The binder covers a surface made of a helix near the end of the target chain, several neighbouring loops and the chain's first residue. Much of this patch is nonpolar, with charged side chains around its rim. The target is a 4-oxalocrotonate tautomerase-like domain-containing protein from Actinomycetes, and the binder is an 85-residue helical minibinder.

Target sequence: MPFVELFVPKGSLDQESREAIGGRLVSEVMLAEGAPDTEAARSISWLVVNEIDAWFVGGRRLPAGEKPKYVVRVGVPAGSMNDDKRADIVRRVTKVLADADDDPARFTQAATAWVHINEVPEGNWGARGEIVRIEDIMAVVAGGRA

Starting binder: SIGPFYDFFARQLLARIEELQRRVAAIPSSPAAQARLEGQQRRAVELKARYEGRDPSTTDEQREQLAEESSALALETKALLRSLQ

Predicted complex (target, then binder):
């Protein structure tokens, strides 16, 4: 049920790296939520990769040849988070990005990546043209076992 | 660990059950429908007590069962609500 958005400068990651980061990001966010490792739970855990043509820092375009910056947005159901879980998501997401980089230290020593955690209130989630409620989500997760 | 996942669902489902029960109670209905609501309310009290009574010895299977029973009650209350609308 998480929705993860990865923002990277266009051309900063090759296809293999994007697939590895994308797959691992979803898995780590699911683990932080404590979601079951089932096909049903995975089917409602989505990630998109946004390749950005122009990246500005302090009003200036990021110079060609500089190492990329990242933004990761993690959308989760409201009430699923506490301070420990938010910190765990930030740590896991940061580690996924750092492990795929040739200078991992920049992810803790510089403003390389931001992680935003967005909580979606009950009643603010739509699917199949309908408002999806907690009982509907539970039916999907349980149905993966029926 | 999957226990906290099911705890999240149980907590949210119990809140959802309360909302659905308030909506059912607000609709004038037959004594039979009122009796069904009262039975569902007693089950909600029992489920809430089980949720609040969790401790470190509570197993993942027990947490899953609580979430599943809470889901079943939410669906039953939702069906009762639909029948009155």
């Amino acid at each position: 049920m998480p929705f993860v958005e990865l923002f990277v400068p266009k051309g900063s990651l090759d296809q293999e790296s994007r697939e590895a980061i994308g797959g691992r990001l979803v898995s780590e966010v699911m683990l932080a939520e404590g979601a079951p490792d089932t096909e049903a739970a995975r089917s409602i855990s989505w990630l998109v990769v946004n390749e950005i043509d122009a990246w500005f820092v302090g009003g200036r375009r990021l110079p060609a040849g500089e190492k990329p910056k990242y933004v990761v947005r993690v959308g989760v159901p409201a009430g699923s988070m506490n301070d420990d879980k938010r910190a765990d998501i930030v740590r896991r997401v940061t580690k996924v990005l750092a492990d795929a980089d040739d200078d991992p230290a920049r992810f803790t020593q510089a403003a390389t990546a931001w992680v935003h955690i967005n909580e979606v209130p009950e009643g603010n989630w739509g699917a199949r043209g309908e408002i999806v409620r907690i009982e509907d989500i539970m039916a999907v997760v349980a149905g993966g076992r029926a | 660990s999957i226990g906290p996942f099911y705890d999240f669902f149980a907590r949210q489902l119990l809140a959802r059950i309360e909302e659905l029960q308030r909506r059912v109670a607000a609709i004038p209905s037959s004594p039979a429908a009122q009796a069904r609501l009262e039975g569902q309310q007693r089950r909600a009290v029992e489920l809430k007590a089980r949720y609040e009574g969790r401790d470190p010895s509570t197993t993942d299977e027990q947490r899953e069962q609580l979430a599943e029973e809470s889901s079943a009650l939410a669906l039953e209350t939702k069906a009762l609500l639909r029948s009155l609308q």

All structures and outcomes here come from computation, and none has been checked by experiment. Mutations are always in the binder, and each design is built from and compared with the running best, initially the starting binder.

## Design 1: positions 2, 9 and 64

The mutations are I to L at position 2, F to H at 9 and E to K at 64. I2 touches target P36, F9 rests against target M1, I134, I137 and M138, and E64 forms a salt bridge with target R145.

The design ranks far lower, and its placement on the target is uncertain. Polar histidine probably suits the greasy patch poorly, and lysine could repel R145, but their effects cannot be separated.

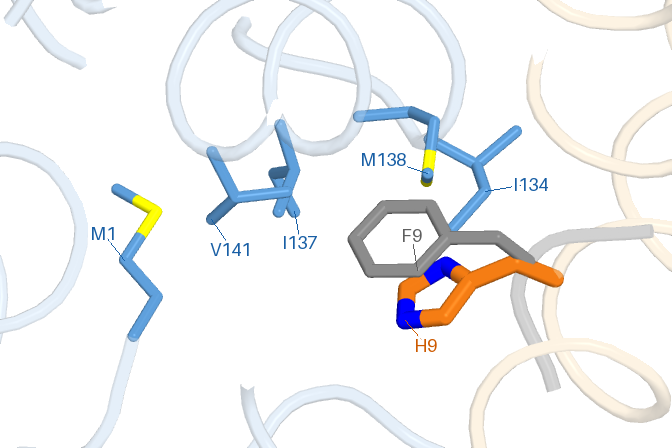
F to H at position 9 near target M1, I134, I137 and M138, with the old side chain gray, the new one orange and target residues blue. Here and below, any dashes link polar atoms that lie close in one sampled model; the discussion ignores those that don't recur across predictions.

## Design 2: positions 2, 5 and 67

Here I goes to A at position 2, F to L at 5 and A to I at 67. Beside I2's contact with target P36, F5 spreads across target M1, G34, A35, P36 and V141. A67 grazes target M138.

The modelled interface deteriorates sharply, leaving no reliable pose. Smaller side chains at 2 and 5 may leave the loop around P36 poorly covered.

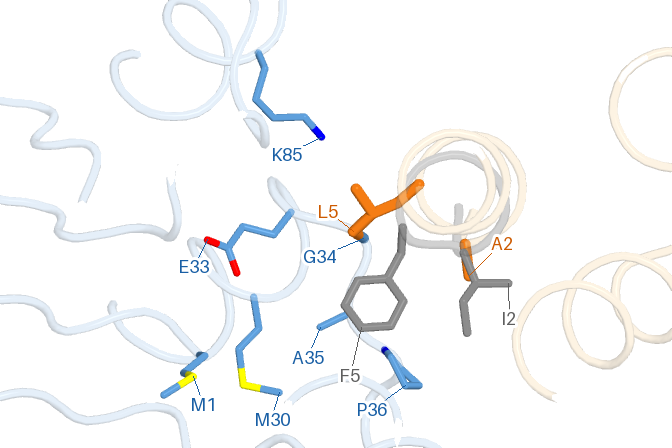
F to L at position 5 and I to A at 2, near target M1, G34, A35 and P36.

## Design 3: positions 64, 68 and 75

E becomes D at positions 64 and 68, and L becomes E at 75. Both original glutamates pair with target R145, while L75 lies against target E135.

This combination is predicted to impair binding severely, and no dependable complex emerges. A negative charge placed beside E135 is a plausible cause, as is the shorter reach of aspartate.

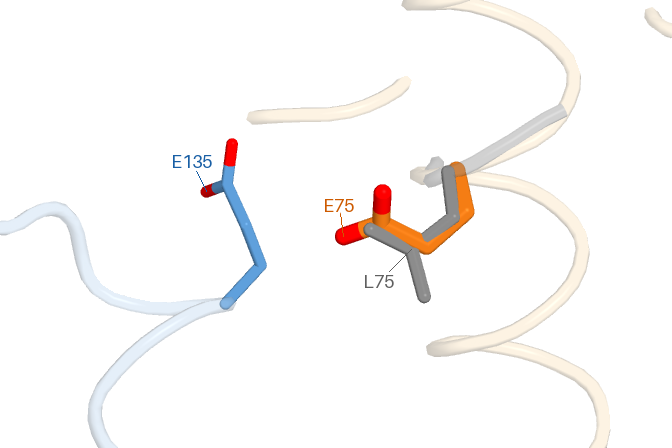
L to E at position 75, beside target E135.

## Design 4: positions 1, 6 and 11

The changes are S to H at position 1, Y to L at 6 and R to Q at 11. S1 brushes target G34, Y6 leans on target M138, and R11 hydrogen-bonds to the backbone of target G79.

The result is inferior by the score. Losing the ring or the long hydrogen-bond donor could matter, but the pose is too doubtful to tell.

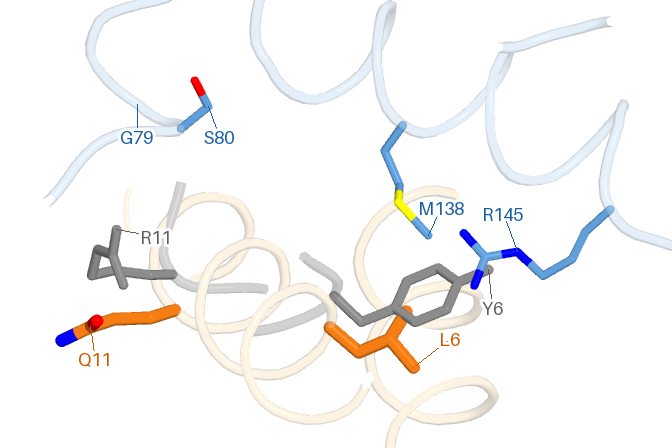
Y to L at position 6 and R to Q at 11, with target G79, S80 and M138.

## Design 5: positions 1, 9 and 68

This design takes S to Q at position 1, F to H at 9 and E to M at 68. The old residues respectively skim target G34, cover the patch around target I137 and pair with target R145.

It ranks lower, again without a trustworthy pose. Histidine at 9 now appears in two losing designs, which suggests a preference for a nonpolar ring without proving it.

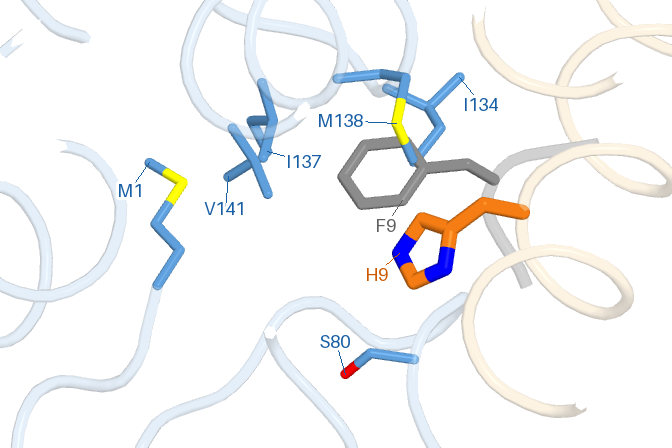
F to H at position 9, among target M1, I134, I137 and M138.

## Design 6: positions 9, 16 and 67

F changes to Y at position 9, R to Q at 16 and A to G at 67. F9 occupies its nonpolar patch and A67 just reaches target M138. R16 lies along target R133, I134 and E135, forming a salt bridge with E135 despite R133's like charge.

Predicted binding suffers greatly, and the binder's position is unresolved. Tyrosine may bury a hydroxyl, glutamine cannot form the salt bridge, and glycine tends to destabilize helices.

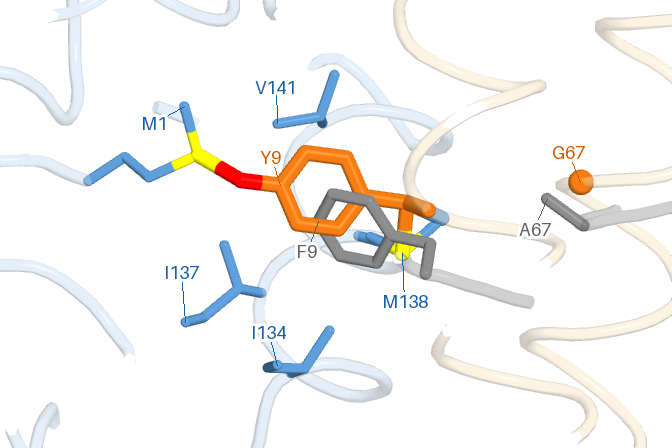
F to Y at position 9 and A to G at 67, near target I134, I137 and M138.

## Design 7: positions 8 and 78

The mutations are F to P at position 8 and K to E at 78. F8 nestles against target P77, G79, S80 and I134, while K78 forms salt bridges with target E135 and D136.

The design is far inferior by the score and has no credible pose. Proline probably disrupts the first helix, and glutamate would face two acids.

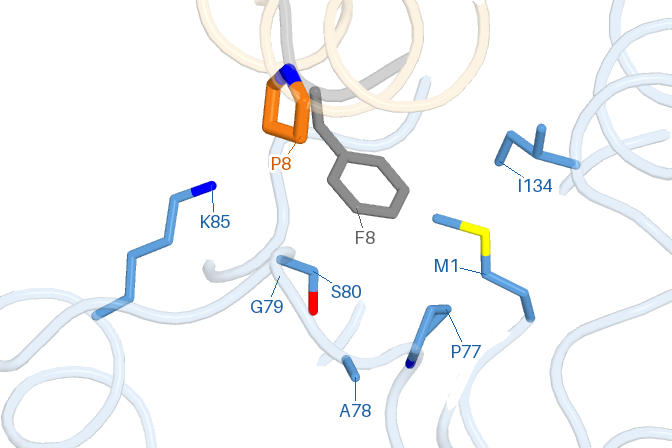
F to P at position 8, overlaid on the earlier design's pose near target P77, G79, S80 and I134.

## Design 8: positions 5 and 11

F becomes A at position 5 and R becomes Y at 11. These replace the ring on the target's G34 to P36 loop and the hydrogen-bond donor to target G79.

The ranking drops steeply, with no clear placement. Alanine probably covers too little of the loop, though the change at 11 may contribute. The starting binder remains the running best.

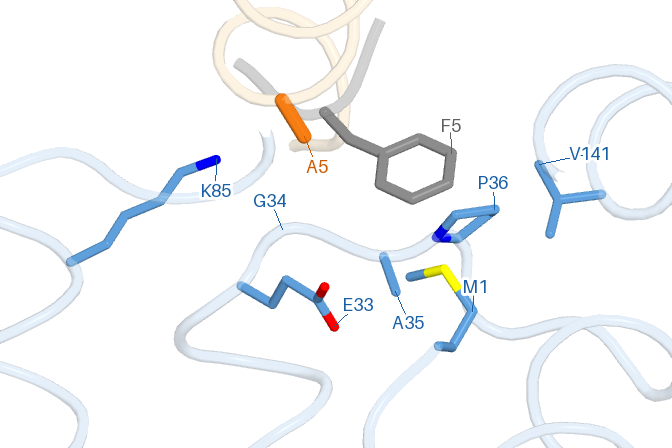
F to A at position 5, facing target M1, G34, A35, P36 and V141.

## Design 9: positions 4 and 40

Here P goes to Y at position 4 and Q to F at 40. P4 hardly reaches target K85, and Q40, on the second helix, has no lasting target contact.

The modelled interface improves, and both mutations enter the running best. Y4 settles against target N82 and K85, while F40 makes no regular contact. Added packing or relief from proline could help, but an indirect effect of F40 is also possible.

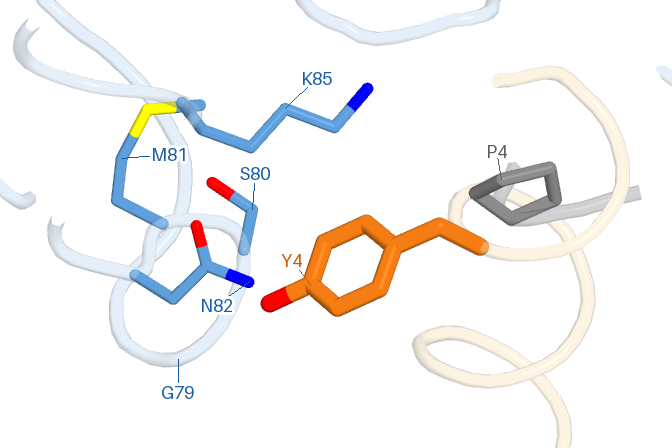
P to Y at position 4, near target N82 and K85.

## Design 10: position 78

The only mutation is K to R at position 78, where the lysine pairs with target E135 and D136.

The substitution is predicted to improve binding and is carried forward. R78 keeps both salt bridges and also packs against E135. Its broad, flat charged group probably fits this acidic pair better than lysine's small tip.

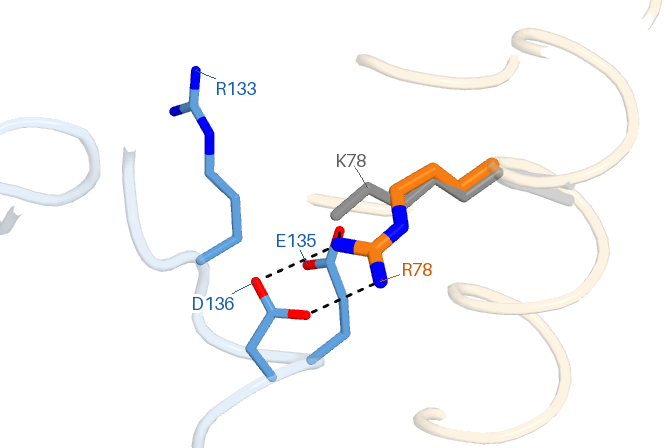
K to R at position 78, beside target E135 and D136.

## Design 11: position 6

Y changes to F at position 6, removing the hydroxyl from a ring that rests on target M138.

The ranking is essentially unchanged, so Y6 stays. F6 makes the same contact, suggesting that the hydroxyl adds little.

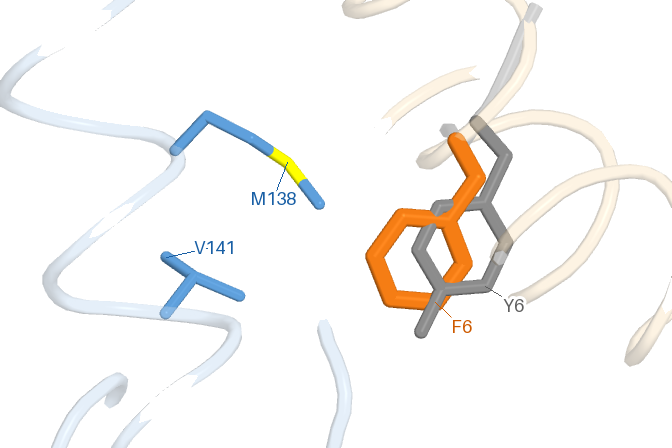
Y to F at position 6, with target M138 and V141.

## Design 12: positions 2, 33 and 71

The changes are I to R at position 2, A to G at 33 and S to L at 71. I2 contacts target P36, the binder's A33 has no persistent target partner, and S71 meets target M138.

This design ranks higher and becomes the running best. L71 spans target E135, M138 and A139, whereas R2 only skims target G34 and the binder's G33 still lacks a partner. Leucine's wider nonpolar coverage is the likeliest benefit, though it is not tested alone.

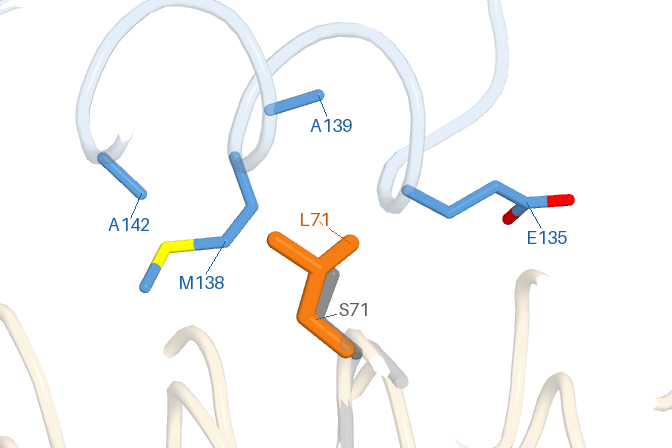
S to L at position 71, near target E135, M138 and A139.

## Design 13: position 8

F becomes S at position 8, replacing the ring that lies between target I134 and the P77 to S80 stretch.

The modelled interface deteriorates, and F8 is retained. S8 hydrogen-bonds to the backbone of target G79, binder Y4 gains a hydrogen bond to target N82, and binder Q12 reaches G79. These additions apparently cannot make up for the ring's packing.

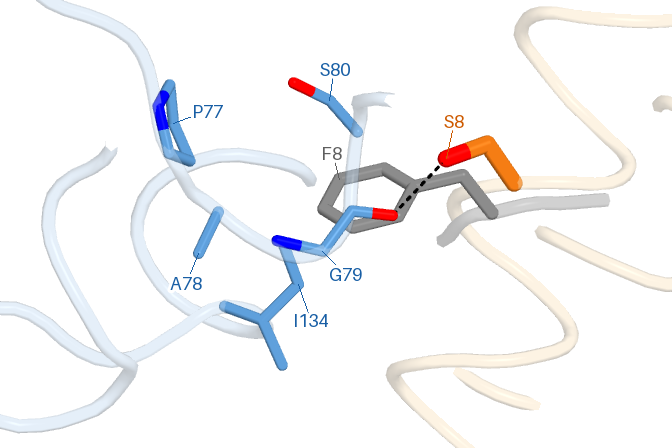
F to S at position 8, with target P77, G79, S80 and I134.

## Design 14: positions 12 and 16

Q goes to L at position 12 and R to N at 16. Q12 touches target I134, and R16 runs along target R133 and I134 to its salt bridge with E135.

The pair ranks much lower and is discarded. L12 still meets I134, and N16 hydrogen-bonds to target E122 and E135, but the salt bridge and packing at 16 vanish. Binder R78 also stops packing against E135. Short, neutral asparagine probably substitutes poorly for arginine, although leucine may share the blame.

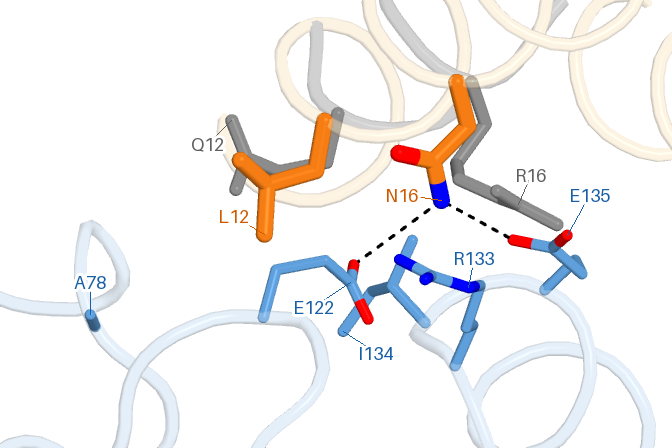
R to N at position 16 and Q to L at 12, near target E122, R133, I134 and E135.

## Design 15: positions 64 and 68

E becomes W at both positions 64 and 68. In the running best, neither keeps its original salt bridge: E64 has no stable contact, and E68 only brushes target M138 and R145.

By the score the design is about level, and the glutamates stay. Both tryptophans reach target A142, and W64 also covers M138. Binder R2, Y4 and Q12 gain contacts, while L71 loses target A139. More contact at this edge brings no evident advantage.

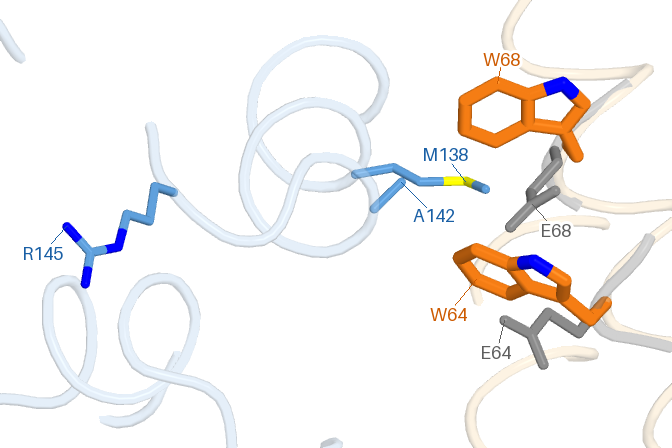
E to W at positions 64 and 68, near target M138, A142 and R145.

## Design 16: positions 2, 5, 64 and 68

The mutations are R to F at position 2, F to R at 5, E to D at 64 and E to K at 68. R2 grazes target G34, F5 covers target G34, A35, P36 and V141, and the glutamates contribute little contact.

A large loss of binding is predicted, so none is kept. F2 finds target M138 and A142, but R5 holds only G34 and P36, and neither D64 nor K68 engages the target. Binder Q12 gains target G79 as F8 and R11 lose it, and Y4 loses target N82. Replacing the ring at 5 with a charge may unsettle the whole helix.

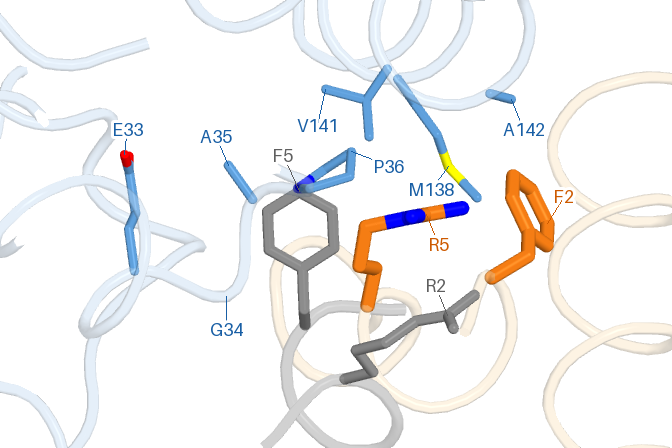
F to R at position 5 and R to F at 2, with target G34, P36, M138 and A142.

## Design 17: positions 1, 4, 12 and 15

S changes to G at position 1, Y to D at 4, Q to A at 12 and A to E at 15. S1 lightly touches target E33, G34 and K85, Y4 rests on target N82 and K85, and Q12 meets target I134. A15 has no regular partner.

The design is superior by the score, and all four mutations are kept. G1 and D4 make only glancing contacts, A12 retains I134, and E15 has no steady partner. Binder R16 gains packing and a salt bridge with target E122, which may explain the improvement, though no single mutation can be credited. Tyrosine's packing at 4 appears dispensable.

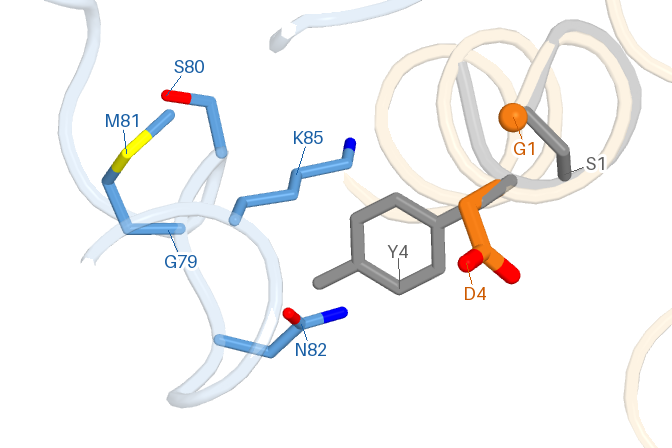
Y to D at position 4 and S to G at 1, near target N82 and K85.

## What the target wants

Design 17 is the best overall, ranking far above the start with a confidently modelled interface. It combines the mutations of designs 9, 10, 12 and 17.

Final binder: GRGDFYDFFARALLERIEELQRRVAAIPSSPAGQARLEGFQRRAVELKARYEGRDPSTTDEQREQLAEESLALALETRALLRSLQ

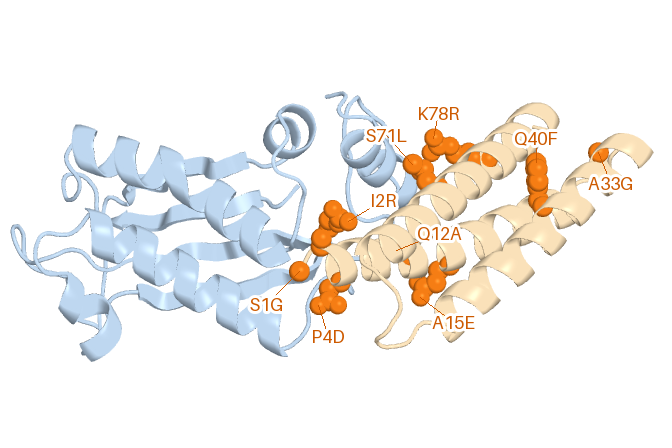
The final complex, with the target pale blue, the binder pale orange and side chains that differ from the start as orange spheres.

The predictions favor phenylalanine at binder positions 5, 8 and 9, covering the target's G34 to P36 loop, its P77 to S80 stretch and the patch around I137. Only position 8 is tested alone. Either Y or F serves at 6, and leucines at 13, 71 and 75 lie along the target helix, although 13 is never varied.

At the rim, the models favor arginine at 16 for target E122 and E135, and at 78 for target E135 and D136. R11 supplies a hydrogen bond to the backbone of target G79, and alanine suffices at 12.

The predicted hazards are shrinking the three phenylalanines or making them polar, putting proline at 8, losing the long positive side chain at 16, and placing acids at 75 or 78, though most of these appear only in combinations. Extra bulk at 64 and 68 offers no computed gain.